The surface of the target, a sulfurtransferase TusD homolog from the Alteromonas/Salinimonas group, that the binder covered consisted of the C-terminal strand, neighboring parts of the sheet, and adjacent helices and loops. It mixed aliphatic and aromatic side chains with polar and charged ones.

Target sequence: MAHYSILITSSPYEGQHAQRAVSFINSAIAQGHTVNNVFFYGQGVHHANGFMVEVGDEFYPLAAWKALKNDHDITLLFCITAAVKRGVLGEQEAASAGVSGANVAEGFEQAGLGEFFTALHDCDKVVQF

Starting sequence of the 76-residue minibinder: GSSSSLAAVKAKLKALIKAAIKENSDEDDDGAVVYDKPIIRRFFDFLKEIFEENPELEEEAFELMLEAMDEIKREN

Computed backbone of the complex, before any changes:
Amino acid sequence: MAHYSILITSSPYEGQHAQRAVSFINSAIAQGHTVNNVFFYGQGVHHANGFMVEVGDEFYPLAAWKALKNDHDITLLFCITAAVKRGVLGEQEAASAGVSGANVAEGFEQAGLGEFFTALHDCDKVVQF
Amino acid sequence: GSSSSLAAVKAKLKALIKAAIKENSDEDDDGAVVYDKPIIRRFFDFLKEIFEENPELEEEAFELMLEAMDEIKREN
């Protein structure tokens, strides 16, 4: 039994990285492991973009992450500094920037690198996508 | 100047991080890199020590770590 932390640095807009990460998480849980958290950094912060919508029957990353949080109590963390640089804004950050709206999806929690490093002390393995 | 000197320091730090990851990593998986806790803890404790002495470098050191991990991934 292992305790995983998942590091997502890839964009949800291109490739199959999100599908592979979600598949890995589901497989790990099915094998009796735990996934403590998912940390979105760099281009990965776009996964917290609440304006992503479902398009046809294509993979919908936002729904997949929310399902993992709800079904398995996985904490979804995104780097606030990386997010602000990329136009992914919570209410407070949007207000501070003087823009009219925020787009961070419900269920995603902002964090700094220090919080990520603290979370790593409680896990056995880190897997990067 | 200071930006030229900083670039040289960053290059050396990235090389050291890359070497440490290679020496302490478990087997790479197809499309994913898995890092065991004892190795990850030592590595991040080293980065944390740098951050305590040079707090302005926290983001830069993490970015260098991600670049080093990315480079190792591409080599495999």

All structures and binding effects described here were predicted by computation, and experiments might show otherwise. Each trial introduced mutations into the template, meaning the best design up to that point, and was compared with it. The starting design, which served as the first template, could not be placed reliably on the target.

## Trial 1: Y35M

Y35M, in the binder's second strand, was computed to be neutral and was not kept. A flexible thioether replaced the aromatic ring, but neither version had a dependable placement from which to read contacts.

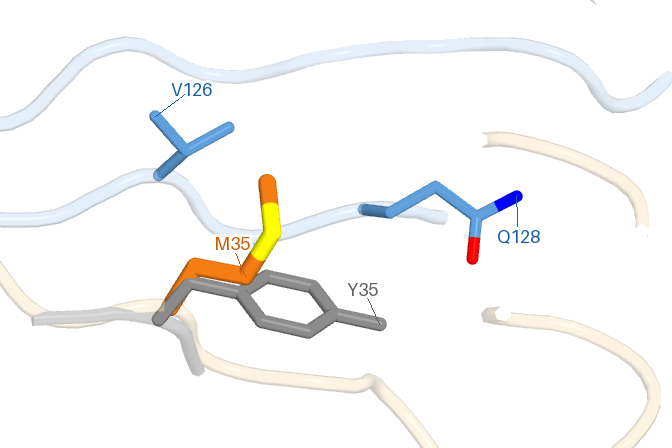
Y35M beside target Val126 and Gln128, with the old side chain in gray, the new one in orange and target residues in blue. The close-ups each come from a single predicted structure, whose polar contacts are dashed; some don't hold up in repeat predictions, and the text doesn't count them.

## Trial 2: Y35W and R41Y

Combining Y35W with R41Y, in the second helix, made no appreciable computed difference, so the template stayed. A larger ring on the strand and an aromatic group in place of a positive charge left the binding mode unresolved.

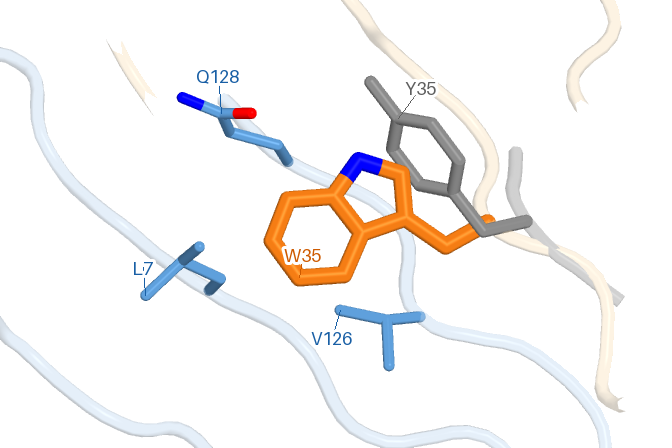
Y35W with target Leu7, Val126 and Gln128.

## Trial 3: E59Q and M69Y

E59Q and M69Y, both in the third helix, were computed to be unfavorable and were discarded. One removed a negative charge and the other introduced a bulky ring. With the complex uncertain before and after, contacts could not explain the decline.

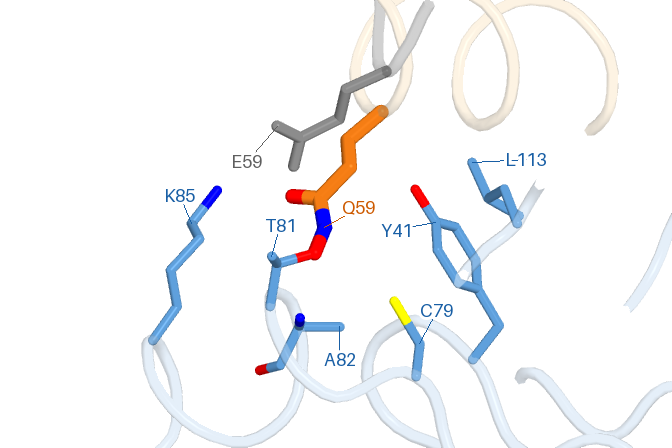
E59Q with target Tyr41, Cys79, Thr81, Ala82, Lys85 and Leu113.

## Trial 4: V33L

The computed effect of V33L, in the second strand, was neutral. Lengthening this hydrophobic side chain did not settle the binder on the target, and the template kept valine.

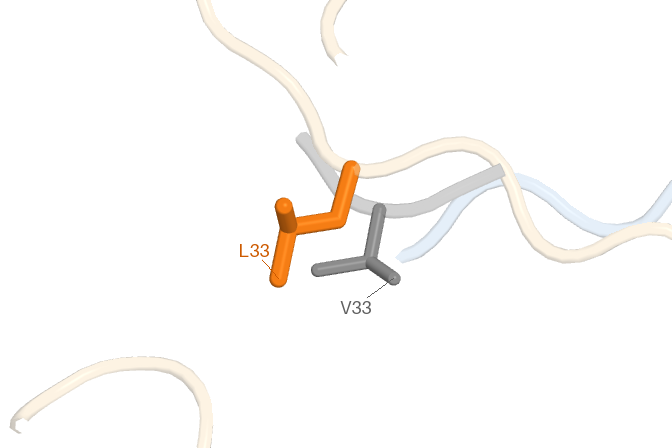
V33L, with no target residue near enough to be drawn.

## Trial 5: F44P and E63M

F44P in the second helix and E63M in the third were together computed to be neutral, and neither was retained. Proline usually disrupts helices, but a tie between two poorly placed designs said little about its cost here.

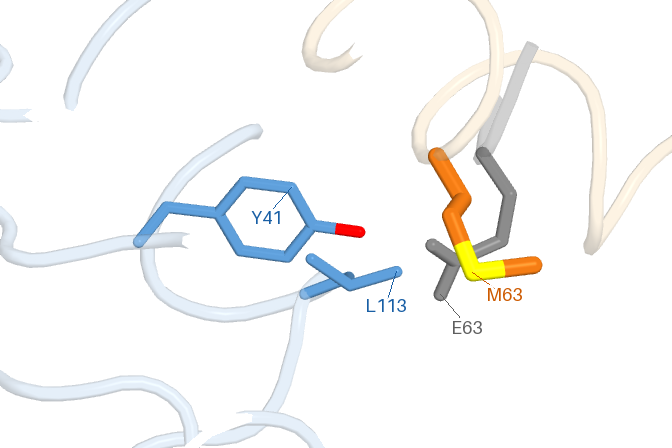
E63M near target Tyr41 and Leu113, with the old binder superimposed on the new pose.

## Trial 6: D36E

For D36E, at the end of the second strand, the computed outcome was essentially unchanged. The mutation extended the acidic side chain by one methylene group. The binder's position remained uncertain, and aspartate stayed.

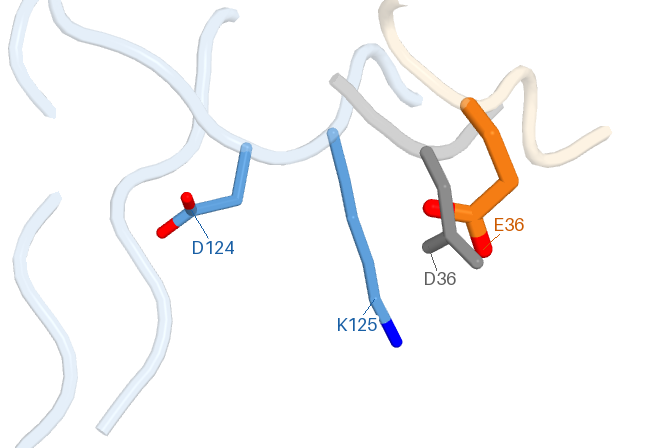
D36E with target Asp124 and Lys125.

## Trial 7: F62V and L66K

The third-helix pair F62V and L66K was computed to be unfavorable and was dropped. Shrinking one hydrophobic side chain and giving another a charge may have removed useful nonpolar surface, although there was no trustworthy complex to confirm this.

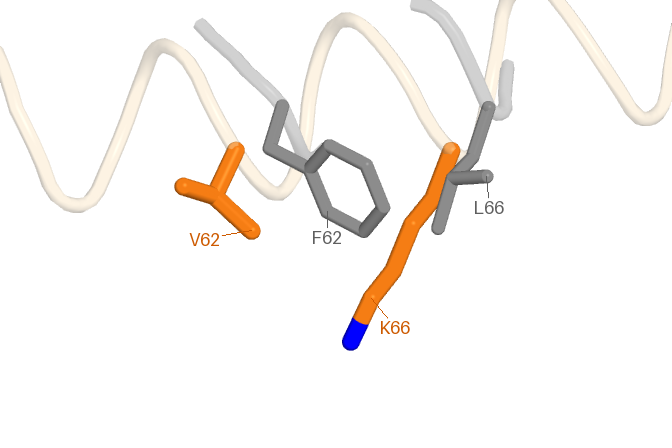
F62V and L66K, with the old binder overlaid on the new pose and no target residue within drawing range.

## Trial 8: F62P and M69E

F62P with M69E gave an unfavorable computed result, leaving the template as it was. A proline and an added charge might have disturbed the third helix and its hydrophobic face, but neither design docked convincingly, and the two effects could not be separated.

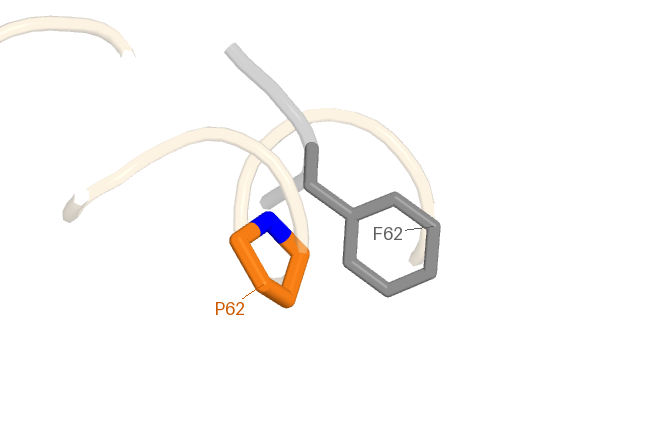
F62P, with the old binder overlaid on the new pose and no target residue close enough to show.

## Trial 9: V33A

V33A was computed to be neutral and was not adopted. Like the larger leucine, the smaller alanine left the binding mode undefined, suggesting that side-chain size at this strand position was not the limitation.

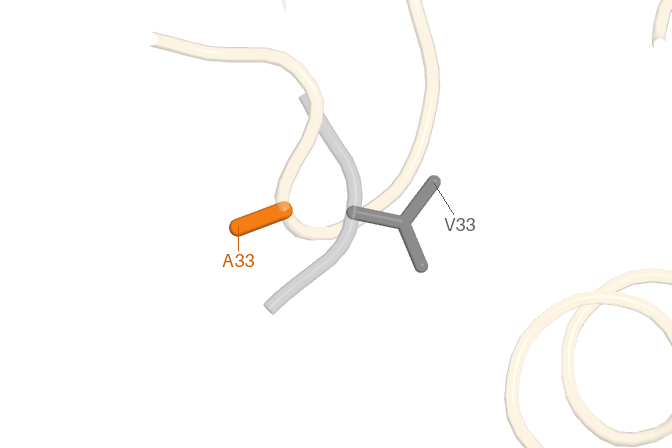
V33A, with the old binder superimposed on the new pose and no target residue near enough to appear.

## Trial 10: R41M and K73R

R41M in the second helix and K73R in the third were computed to be favorable, and both entered the template. The binder now had a well-defined predicted position. Its Met41 lay against target Leu120 and His121, while its Arg73 hydrogen-bonded to target Thr9 and rested against Ser10, Gln128 and Phe129.

Methionine plausibly suited the partly nonpolar patch better than a charged residue, and arginine's broad guanidinium group offered both hydrogen-bond donors and packing surface. Neither mutation was tested alone, so the credit belonged to the pair.

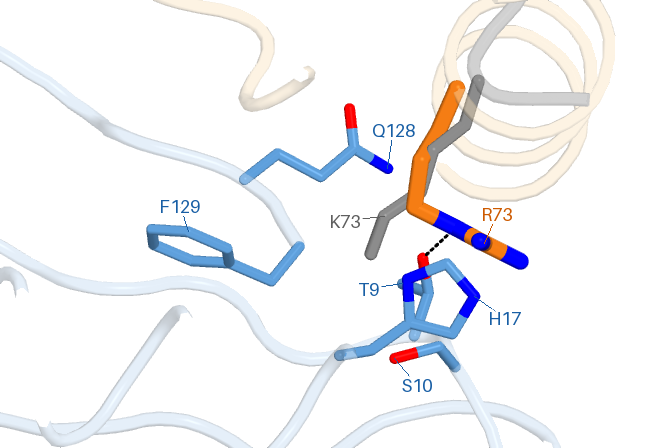
K73R among target Thr9, Ser10, His17, Gln128 and Phe129, with the old binder superimposed on the new pose.

## Trial 11: D30E

The loop mutation D30E had a favorable computed effect and was carried forward. Aspartate and glutamate both only grazed target Arg20. A longer acidic side chain might approach that positive charge more easily, but the contacts did not account for the gain.

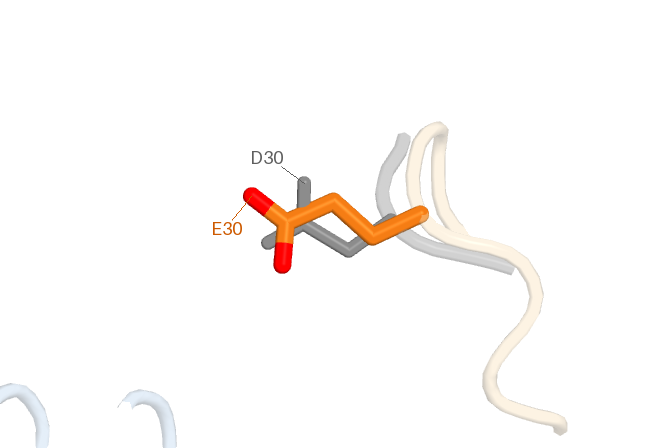
D30E, with no target residue close enough to be drawn.

## Trial 12: M69F and D70E

M69F and D70E, neighbors in the third helix, were computed to be strongly unfavorable and were rejected. Binder Phe69 preserved methionine's backbone hydrogen bond to target Gln128 and added packing against Leu7. Binder Asp70 had packed against and hydrogen-bonded to target Thr9, whereas Glu70 merely brushed Thr9 and Gln128.

Elsewhere, binder Ile40 shifted from target Phe117 to Val126, and binder Arg73 lost its packing with target Ser10. Glutamate may have been too long for the Thr9 hydrogen bond, although the new ring could also have caused the decline.

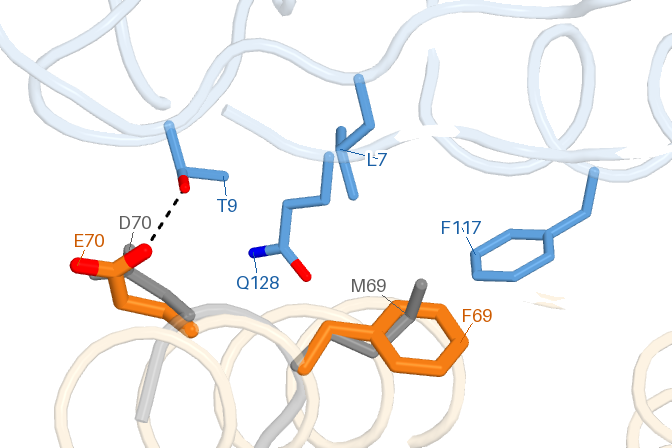
D70E and M69F with target Leu7, Thr9, Phe117 and Gln128.

## Trial 13: M69F

On its own, M69F was also computed to be strongly unfavorable, so methionine stayed. The template had a backbone hydrogen bond from Met69 to target Gln128, but the mutant could no longer be positioned reliably. Phenylalanine was thus sufficient for a large predicted loss, perhaps because a rigid ring fitted less readily than a flexible chain.

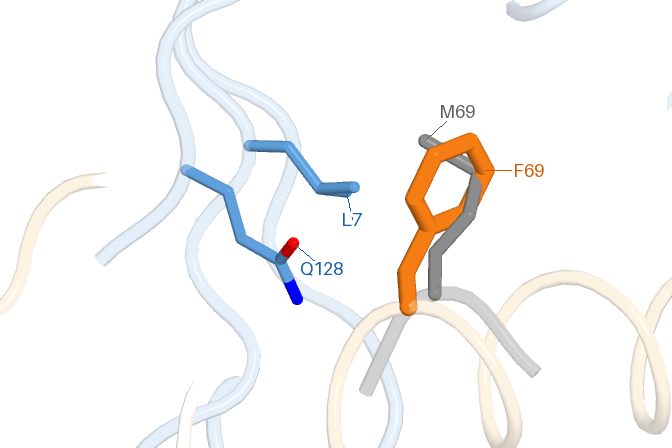
M69F with target Leu7 and Gln128.

## Trial 14: A32G

A32G, in the second strand, was computed to be favorable and joined the template. Alanine had packed against target Phe129, while glycine made only glancing contact with Val127, Gln128 and Phe129. The gains appeared nearby: binder Asp28 settled against target Phe24, and binder Glu30 packed against target Arg20 and hydrogen-bonded to Ser23. Removing the methyl group may have given the preceding loop the room or flexibility to reach this target helix.

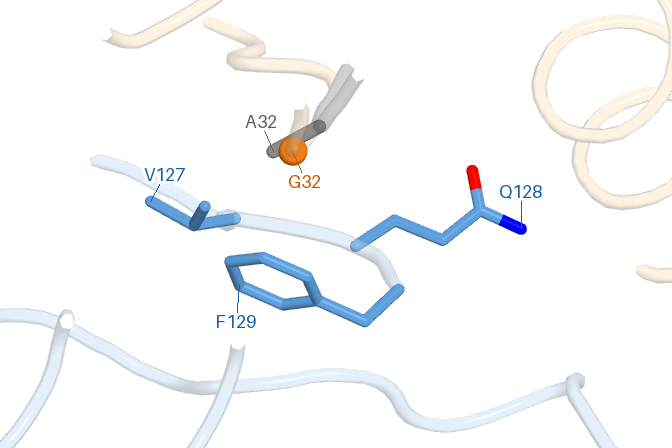
A32G with target Val127, Gln128 and Phe129.

## Trial 15: D28N and M69F

Pairing D28N, in the first strand, with M69F was computed to be unfavorable, and neither was kept. Binder Asp28 had rested against target Phe24, whereas Asn28 only skimmed Phe24, Val127 and Phe129. Binder Phe69 retained methionine's contacts with target Leu7 and Gln128 and also reached Phe116.

Binder Lys37 gained a hydrogen bond to the backbone of target Leu120, and binder Ile40 and Glu67 met target Val126 and Tyr41, respectively. However, binder Glu30 lost its interactions with target Arg20 and Ser23, and binder Met41 stopped packing against target Leu120. These losses may have outweighed the additions, though the share due to each mutation was unknown.

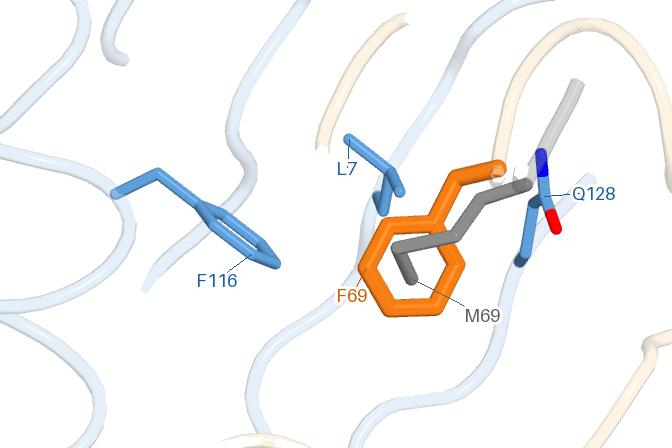
M69F with target Leu7, Phe116 and Gln128.

## Trial 16: D36E

Applied to the current template, D36E was computed to be unfavorable and was set aside. Both acids formed a salt bridge with target Lys125, and glutamate added packing against it, so the contacts offered no clear explanation. The same mutation may have been neutral in trial 6 because there was then no settled interface to disturb.

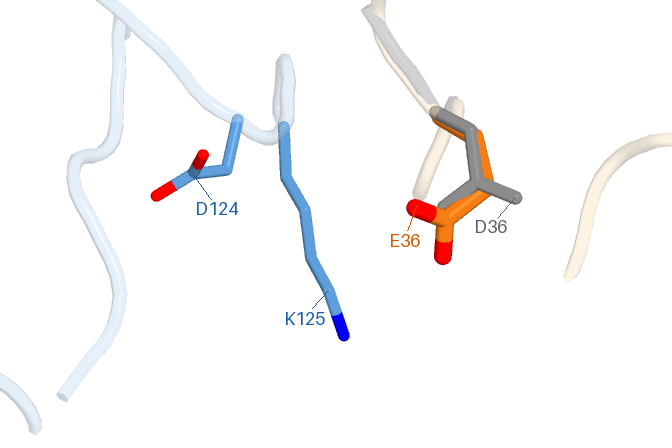
D36E beside target Asp124 and Lys125.

## Trial 17: I17L and K37R

I17L in the first helix and K37R in the second were computed to be favorable, and both were retained. Binder residue 17 had no persistent target contact in either form. Binder Arg37 kept lysine's packing against target Leu120, Cys123 and Asp124, along with the main-chain hydrogen bond to Asp124, but its other hydrogen bond moved from the backbone of His121 to that of Cys123.

Packing was lost between binder Glu30, Glu59 and Met69 and target Arg20, Leu113 and Leu7, respectively. Arginine may have matched the backbone carbonyls at the end of the target helix better, or leucine may have helped the binder's own fold. The trial did not distinguish these possibilities.

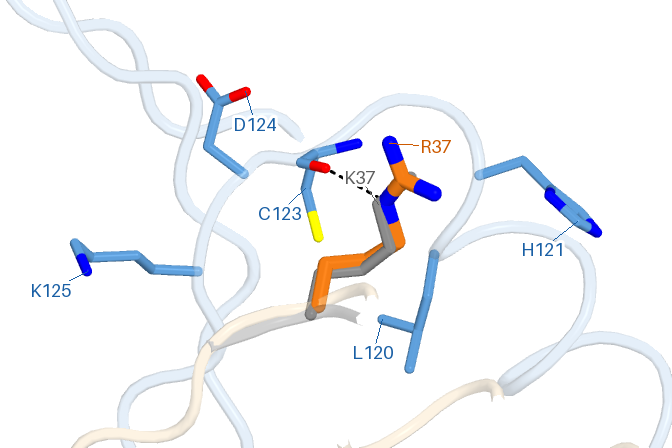
K37R with target Leu120, His121, Cys123, Asp124 and Lys125.

## The resulting design

The best design overall came from trial 17 and carried I17L, D30E, A32G, K37R, R41M and K73R. It was computed to be far more favorable than the start, with a confidently predicted interface.

Final sequence: GSSSSLAAVKAKLKALLKAAIKENSDEDDEGGVVYDRPIIMRFFDFLKEIFEENPELEEEAFELMLEAMDEIRREN

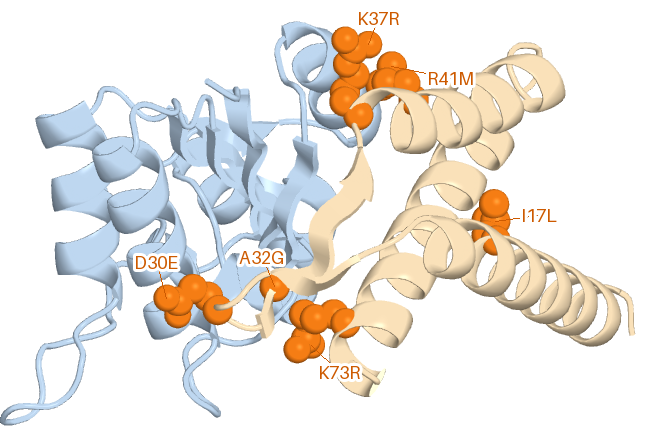
The whole final complex, with the target in pale blue, the binder in pale orange and side chains that differ from the start as orange spheres.

## What the predictions favored

The predictions favored a binder strand paired with the target's C-terminal strand, through main-chain hydrogen bonds from binder Val33 and Tyr35 to target Gln128 and Val126. Alongside these, binder Val34 packed against target Val127, and binder Asp36 formed a salt bridge with target Lys125. Glycine was preferred to alanine at binder position 32, and glutamate to aspartate at position 30, where it reached target Ser23, Phe24 and Phe129. Binder Asp28 also lay against target Phe24.

Hydrophobic side chains on the binder's helices covered the adjoining nonpolar patch. Binder Ile40, Phe44, Phe62, Met65 and Leu66 converged on target Phe117, with Phe62 and Leu66 also meeting target Leu113. Around them, the favored binder placed Met41 against target Leu120 and His121, Arg37 at the backbone of target Cys123 and Asp124, and Asp70 and Arg73 as hydrogen-bond partners for target Thr9. Support for Arg37, Met41 and Arg73 came only from paired mutations.

The clearest changes to avoid were phenylalanine in place of the flexible Met69 and glutamate in place of the shorter Asp36, each computed to be unfavorable alone once the binder had a defined position. Combined mutations also argued, less directly, against valine or proline at binder position 62, lysine at 66, tyrosine or glutamate at 69, and glutamate at 70.